Substitutions in a minibinder against a phage tail assembly chaperone

The target is the phage tail assembly chaperone protein (TAC) from Halobacteroidaceae.

Target sequence: MRTIQIGNKELGLRATPLALLYYRQEFDEDLIEDLVSLQDMAKMADGDFSGFDSVKILQICYAMNKADNFGKQFHGFEKWLSELESIDFADENFMMNVIEEASDGFFRSAANGGNPKLKGK

Starting binder sequence: SEERFTRNFARASIRIAARFGLPELAERLRRAYEEFDRGPSRELTREIFLTIKEIQEELLEGYRRAQ

Modelled complex:
Amino acid sequence: MRTIQIGNKELGLRATPLALLYYRQEFDEDLIEDLVSLQDMAKMADGDFSGFDSVKILQICYAMNKADNFGKQFHGFEKWLSELESIDFADENFMMNVIEEASDGFFRSAANGGNPKLKGK
Amino acid sequence: SEERFTRNFARASIRIAARFGLPELAERLRRAYEEFDRGPSRELTREIFLTIKEIQEELLEGYRRAQ
Repeated sequence: MRTIQIGNKELGLRATPLALLYYRQEFDEDLIEDLVSLQDMAKMADGDFSGFDSVKILQICYAMNKADNFGKQFHGFEKWLSELESIDFADENFMMNVIEEASDGFFRSAANGGNPKLKGK
Repeated sequence: SEERFTRNFARASIRIAARFGLPELAERLRRAYEEFDRGPSRELTREIFLTIKEIQEELLEGYRRAQ
């Protein structure tokens, strides 16, 4: 579990199976594929930073924040967004906390389980 | 700014690549990042993001094989 700061709000993030379920329920997408595939690096390589999909990052944050609040009433994505202040997506602590929480919870398991040659499991 | 974004995204990607079994890509990105940090340029920005693209493709390939 990690936290991010957005304006005056501190949001808890949990990269758990529940977050994967919530992401599919709300967005009908795969959280892990979105985490690694939906940023357009070719555009950014050409200096077009519209290749960074900030909405997808926020969708991932939403699912992990909803998972951290399991057992409570929780808003839909649009309402959740409407209560956020401006976000500095270039902030290192924001970027690192989102990416590392998701990676530690989802990627470590997938990377280990998907490579038969890393048999020490 | 675009420089700050590039710097921080490159640093995050170096750590992820190293952690998840892509040490050669992590090292390529680290070298490009270090040159960028000393003197940003369009050519280094391009190299950084194309290397990150390779890291993304490798991670996604590994994830899809694990499913």

All structures and binding effects described here are computed predictions, not measurements.

For the first candidate, binder substitutions Phe9→Met + Leu60→Phe, the predicted effect on binding is unfavorable. Originally, Phe9 in helix 1 rests against target Met41 and Met95, and Leu60 in helix 3 against target Val36. The candidate cannot be placed reliably on the target, so its contacts offer no explanation. The starting sequence remains the working design.

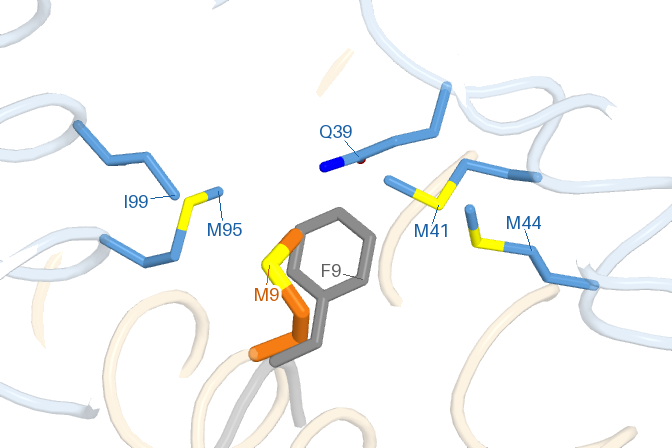
Phe9→Met, with the old side chain in gray, the new in orange and target residues, including Met41 and Met95, in blue. The close-ups each come from a single predicted structure, whose polar contacts are dashed; a bond that most other predictions lack is treated as absent in the text.

Phe49→Glu + Ala66→Gln is predicted to be detrimental to binding. Binder Phe49 in helix 3 lies among target Met41, Met44, Ala45 and Phe49, whereas Ala66 has no stable partner. No dependable complex emerges, but a carboxylate would plausibly be costly to bury in this nonpolar patch.

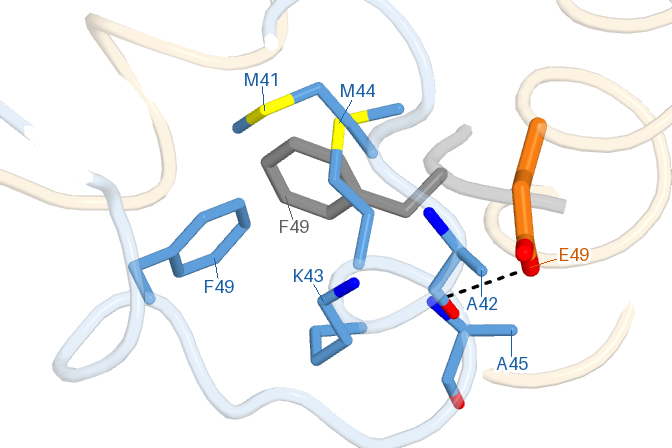
Binder Phe49→Glu beside target Met41, Met44, Ala45 and Phe49.

After Phe5→Gly + Tyr63→Ser, the binder is expected to bind more loosely. Phe5 sits in a hydrophobic cluster including target Met44, Phe49 and Phe52, and Tyr63 touches target Ile32 and hydrogen-bonds to Asp30. The new placement is uncertain, although removing both rings presumably sacrifices packing, and glycine may also destabilize helix 1.

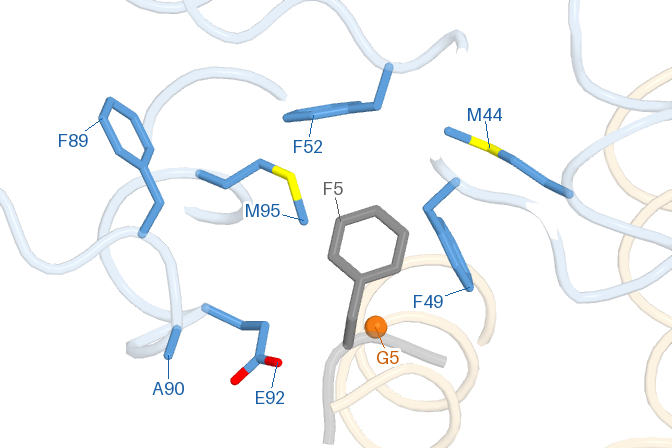
Phe5→Gly among target Met44, Phe49, Phe52 and Met95.

With Asn8→Asp + Ile52→Ala, modelled binding appears diminished. Asn8 hydrogen-bonds to the backbone of target Ala90 and lies against Glu92, while Ile52 meets target Met41. Aspartate might repel the glutamate and alanine might leave a gap, but there is no reliable structure to support either idea.

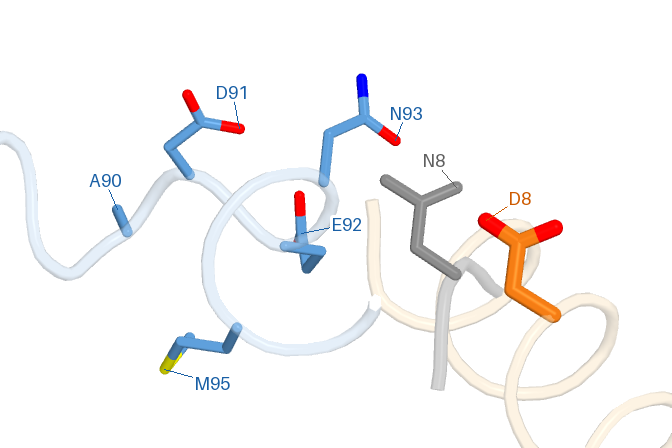
Asn8→Asp near target Ala90, Asp91 and Glu92.

For Phe20→Asn + Ala32→Val, the computed binding verdict is favorable. In the loop after helix 1, Phe20 leans on target Ser103, Phe107 and Ala111. Asn20 keeps the Phe107 contact and adds hydrogen bonds to target Asp104 and the Arg108 backbone. The binder also shifts, moving its Arg4 salt bridge from target Asp88 to Glu92. Val32 in helix 2 makes no lasting target contact, so the new hydrogen bonds are the likelier cause, though neither substitution is tested alone. Both enter the working design.

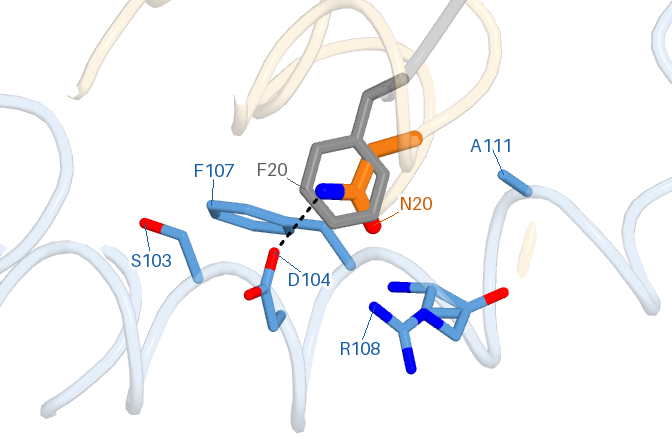
Phe20→Asn with target Asp104, Phe107 and Arg108.

Relative to this new working design, Arg15→Ala + Arg46→Phe is predicted to impair binding. Arg15 loses its salt bridge to target Glu100, and Arg46 its bridge to target Asp46. Ala15 has no steady partner, and the packing of Phe46 against target Met41 and Ala45 apparently fails to compensate.

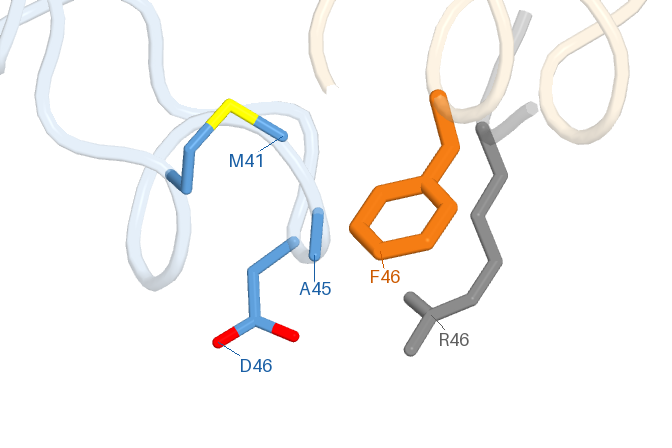
Arg46→Phe beside target Met41, Ala45 and Asp46.

After Asn20→Phe + Gln56→Ala, looser binding is expected. Restoring phenylalanine removes the hydrogen bonds to target Asp104 and Arg108, and the binder shifts so that its Arg4 again pairs with target Asp88. Ala56 still touches target Met41, as Gln56 did, which suggests that the loop change matters more.

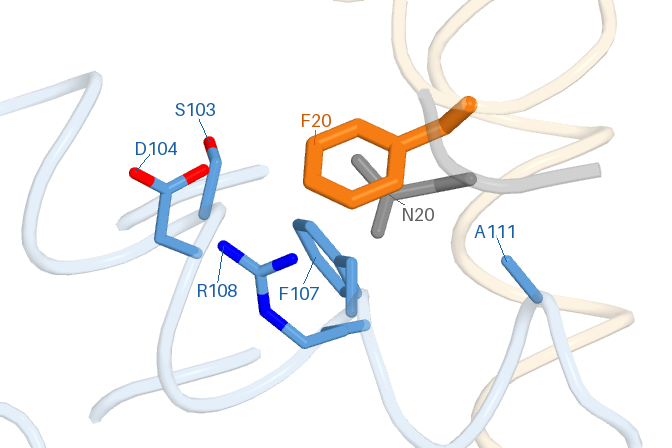
Asn20→Phe with target Ser103, Asp104, Phe107 and Ala111.

In the presence of Asn20→Leu + Phe49→Leu, predicted binding appears greatly diminished. Leu20 reaches target Phe107 and Arg108, but its side chain cannot form hydrogen bonds. Binder Leu49 retains target Met44 and Ala45 but loses target Phe49. Weakening a polar and an aromatic anchor together may account for the size of the loss.

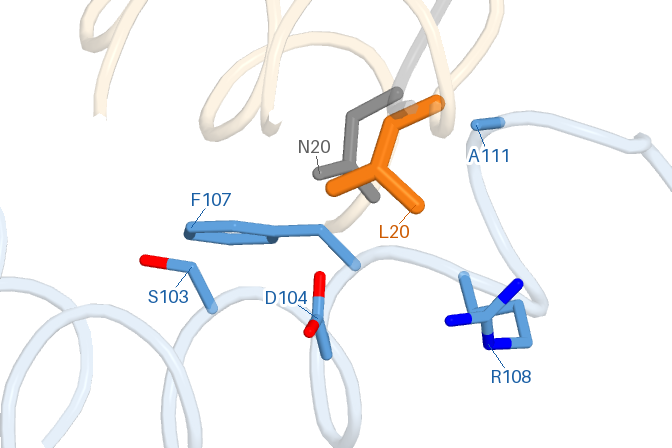
Asn20→Leu near target Asp104, Phe107 and Arg108.

For Arg19→Asp + Leu59→Val, the predicted binding verdict is neutral. Arg19 pairs with target Glu100 and Asp104, whereas Asp19 pairs with target Arg108 in a shifted complex. Val59 preserves the contact with target Phe107. One charge pairing seems to replace another, and the working design is unchanged.

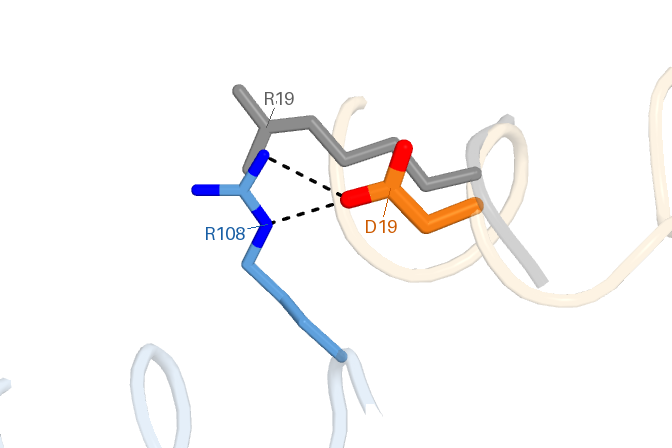
Arg19→Asp beside target Arg108, with the previous binder superimposed on the new pose.

Thr6→Ile + Phe9→Leu is expected to be detrimental to binding. Ile6 settles against target Phe49, which threonine only grazes. However, Phe9 spans target Gln39, Met41, Met44 and Met96, and Leu9 keeps only Met96. Both candidates replacing Phe9 have lost ground, suggesting that this methionine-rich surface prefers a broad ring.

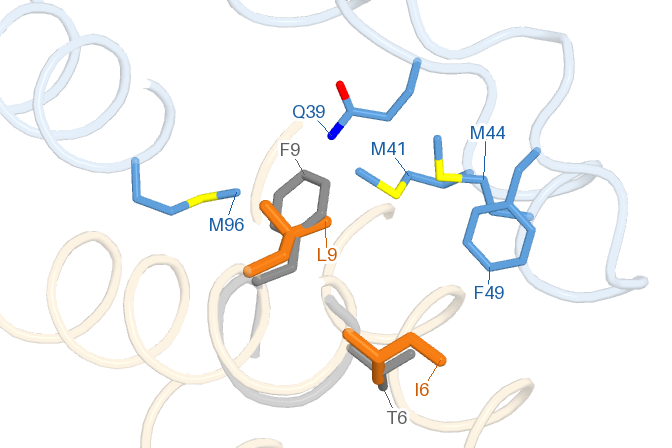
Thr6→Ile + Phe9→Leu with target Met41, Met44, Phe49 and Met96.

After Glu2→Ser + Ala12→Val, the binder is predicted to bind more tightly. Ala12 in helix 1 scarcely reaches target Met96 and Glu100, while the larger valine sits against both, plausibly filling a gap. Ser2 keeps the contact with target Phe49. Binder Asn8 gains a hydrogen bond to target Glu92 as binder Arg4 loses its salt bridge there. Both substitutions are carried forward.

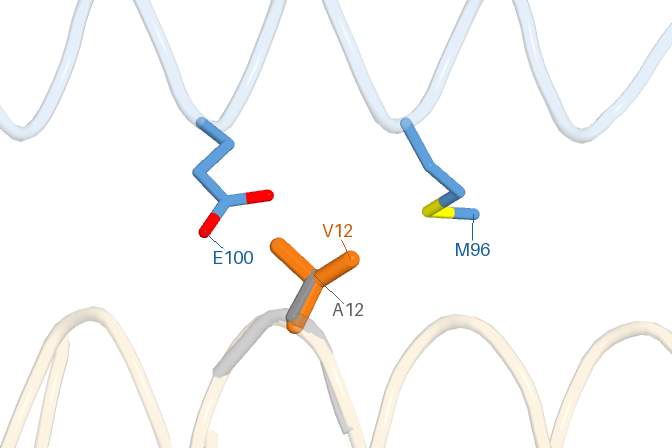
Ala12→Val beside target Met96 and Glu100.

With Arg46→Ile + Lys53→Met, computed binding appears essentially unaffected. Ile46 exchanges target Ala45 and the Asp46 salt bridge for contact with target Phe49, and Met53 loses the contact lysine made with target Met41. New packing elsewhere, including binder Phe9 against target Phe52, may offset these losses. The candidate is not adopted.

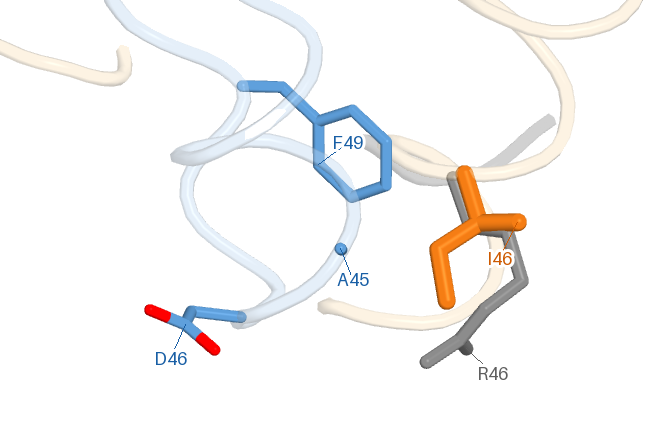
Arg46→Ile near target Ala45, Asp46 and Phe49.

For Ser2→Leu + Ala66→Trp, the modelled effect on binding is unfavorable. Leu2 adds a contact with target Gly47, but Trp66 loses the one Ala66 now makes with target Ala110. Binder Phe49 and Leu50 also separate from target Phe49 and Ala45, respectively. The bulky indole may fit poorly at the end of helix 3.

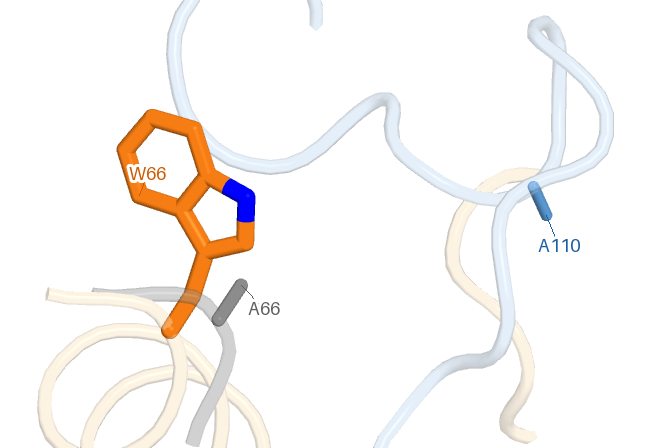
Ala66→Trp beside target Ala110.

Ser2→Glu + Lys53→Ile is predicted to benefit binding. In helix 3, Ile53 covers target Ala42 as well as Met41, and its branched shape may suit this nonpolar spot better than flexible lysine or methionine. Glu2 still touches target Phe49, binder Arg4 regains its bridge to target Glu92, and binder Phe9 reaches target Ile99. The two contributions cannot be separated, and both substitutions are kept.

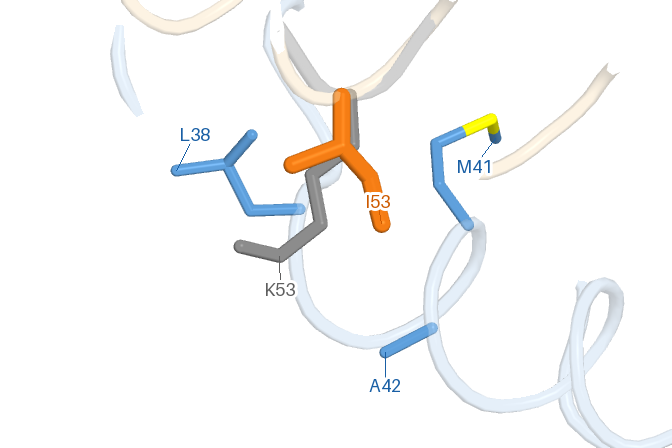
Lys53→Ile with target Leu38, Met41 and Ala42.

After Glu2→Trp + Arg4→Phe, the binder is expected to bind far more loosely. Trp2 stays against target Phe49, and Phe4 touches target Glu92 without pairing with its charge. Binder Phe5 also loses target Met44, and Asn20 loses target Phe107. An earlier candidate improved despite losing the Arg4 bridge, so wider disruption by the two rings probably contributes.

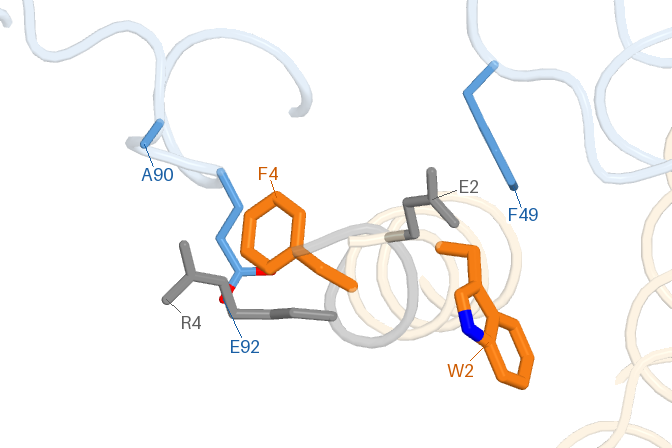
Glu2→Trp + Arg4→Phe near target Phe49, Ala90 and Glu92.

In the presence of Glu2→Gly + Leu50→Asn, predicted binding appears sharply reduced. Gly2 only brushes target Phe49, and Asn50 hardly reaches target Ala45, where their predecessors packed. Binder Ile53 also loses target Ala42. Glycine may fray helix 1, while a polar amide seems a poor match for the alanine methyl group. Neither is retained.

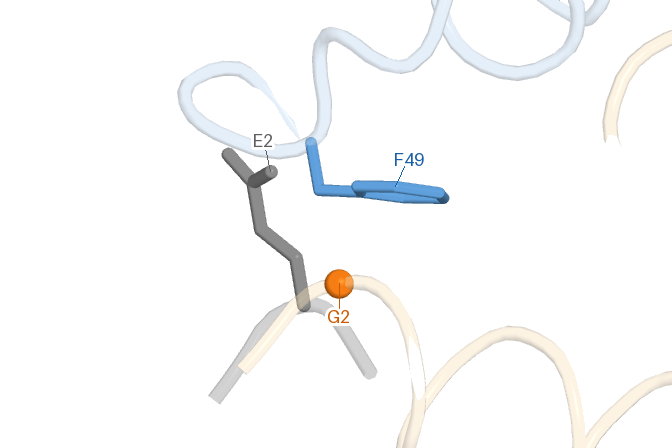
Glu2→Gly beside target Phe49.

The best design overall carries Ala12→Val + Phe20→Asn + Ala32→Val + Lys53→Ile, with position 2 back at its original glutamate. Its interface is modelled with confidence, and it is predicted to bind far better than the starting design.

Final binder sequence: SEERFTRNFARVSIRIAARNGLPELAERLRRVYEEFDRGPSRELTREIFLTIIEIQEELLEGYRRAQ

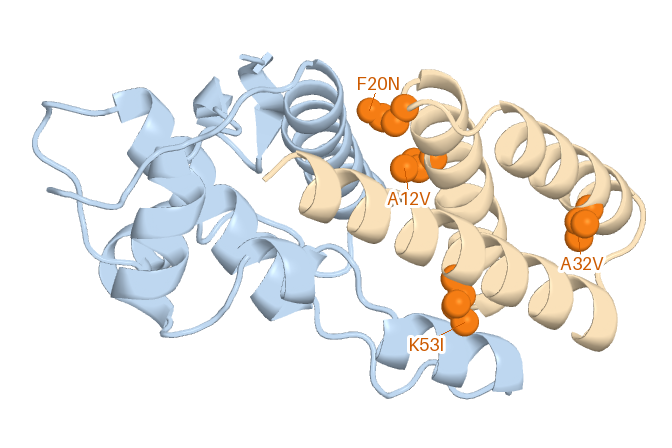
The final complex, with the target in pale blue, the binder in pale orange and side chains that differ from the start as orange spheres.

Although paired substitutions leave individual roles tentative, the predictions favor a hydrophobic center with polar edges. Aromatic rings at binder positions 5, 9 and 49 cover the target surface formed by Met41, Met44, Phe49 and Met96. Branched aliphatic residues extend that packing, with Val12 against target Met96, and Leu50, Ile52 and Ile53 along target Met41, Ala42 and Ala45. At the edges, the predictions favor a hydrogen-bonding Asn20 for target Asp104 and the Arg108 backbone, Arg4 and Asn8 for target Glu92, and Arg15 for target Glu100. Binder positions 19 and 46 appear more tolerant. The changes to avoid are shrinking or charging the central rings, placing a hydrophobic residue at 20, introducing glycine in helix 1 or a polar residue at 50, and adding bulky aromatics near the binder's ends.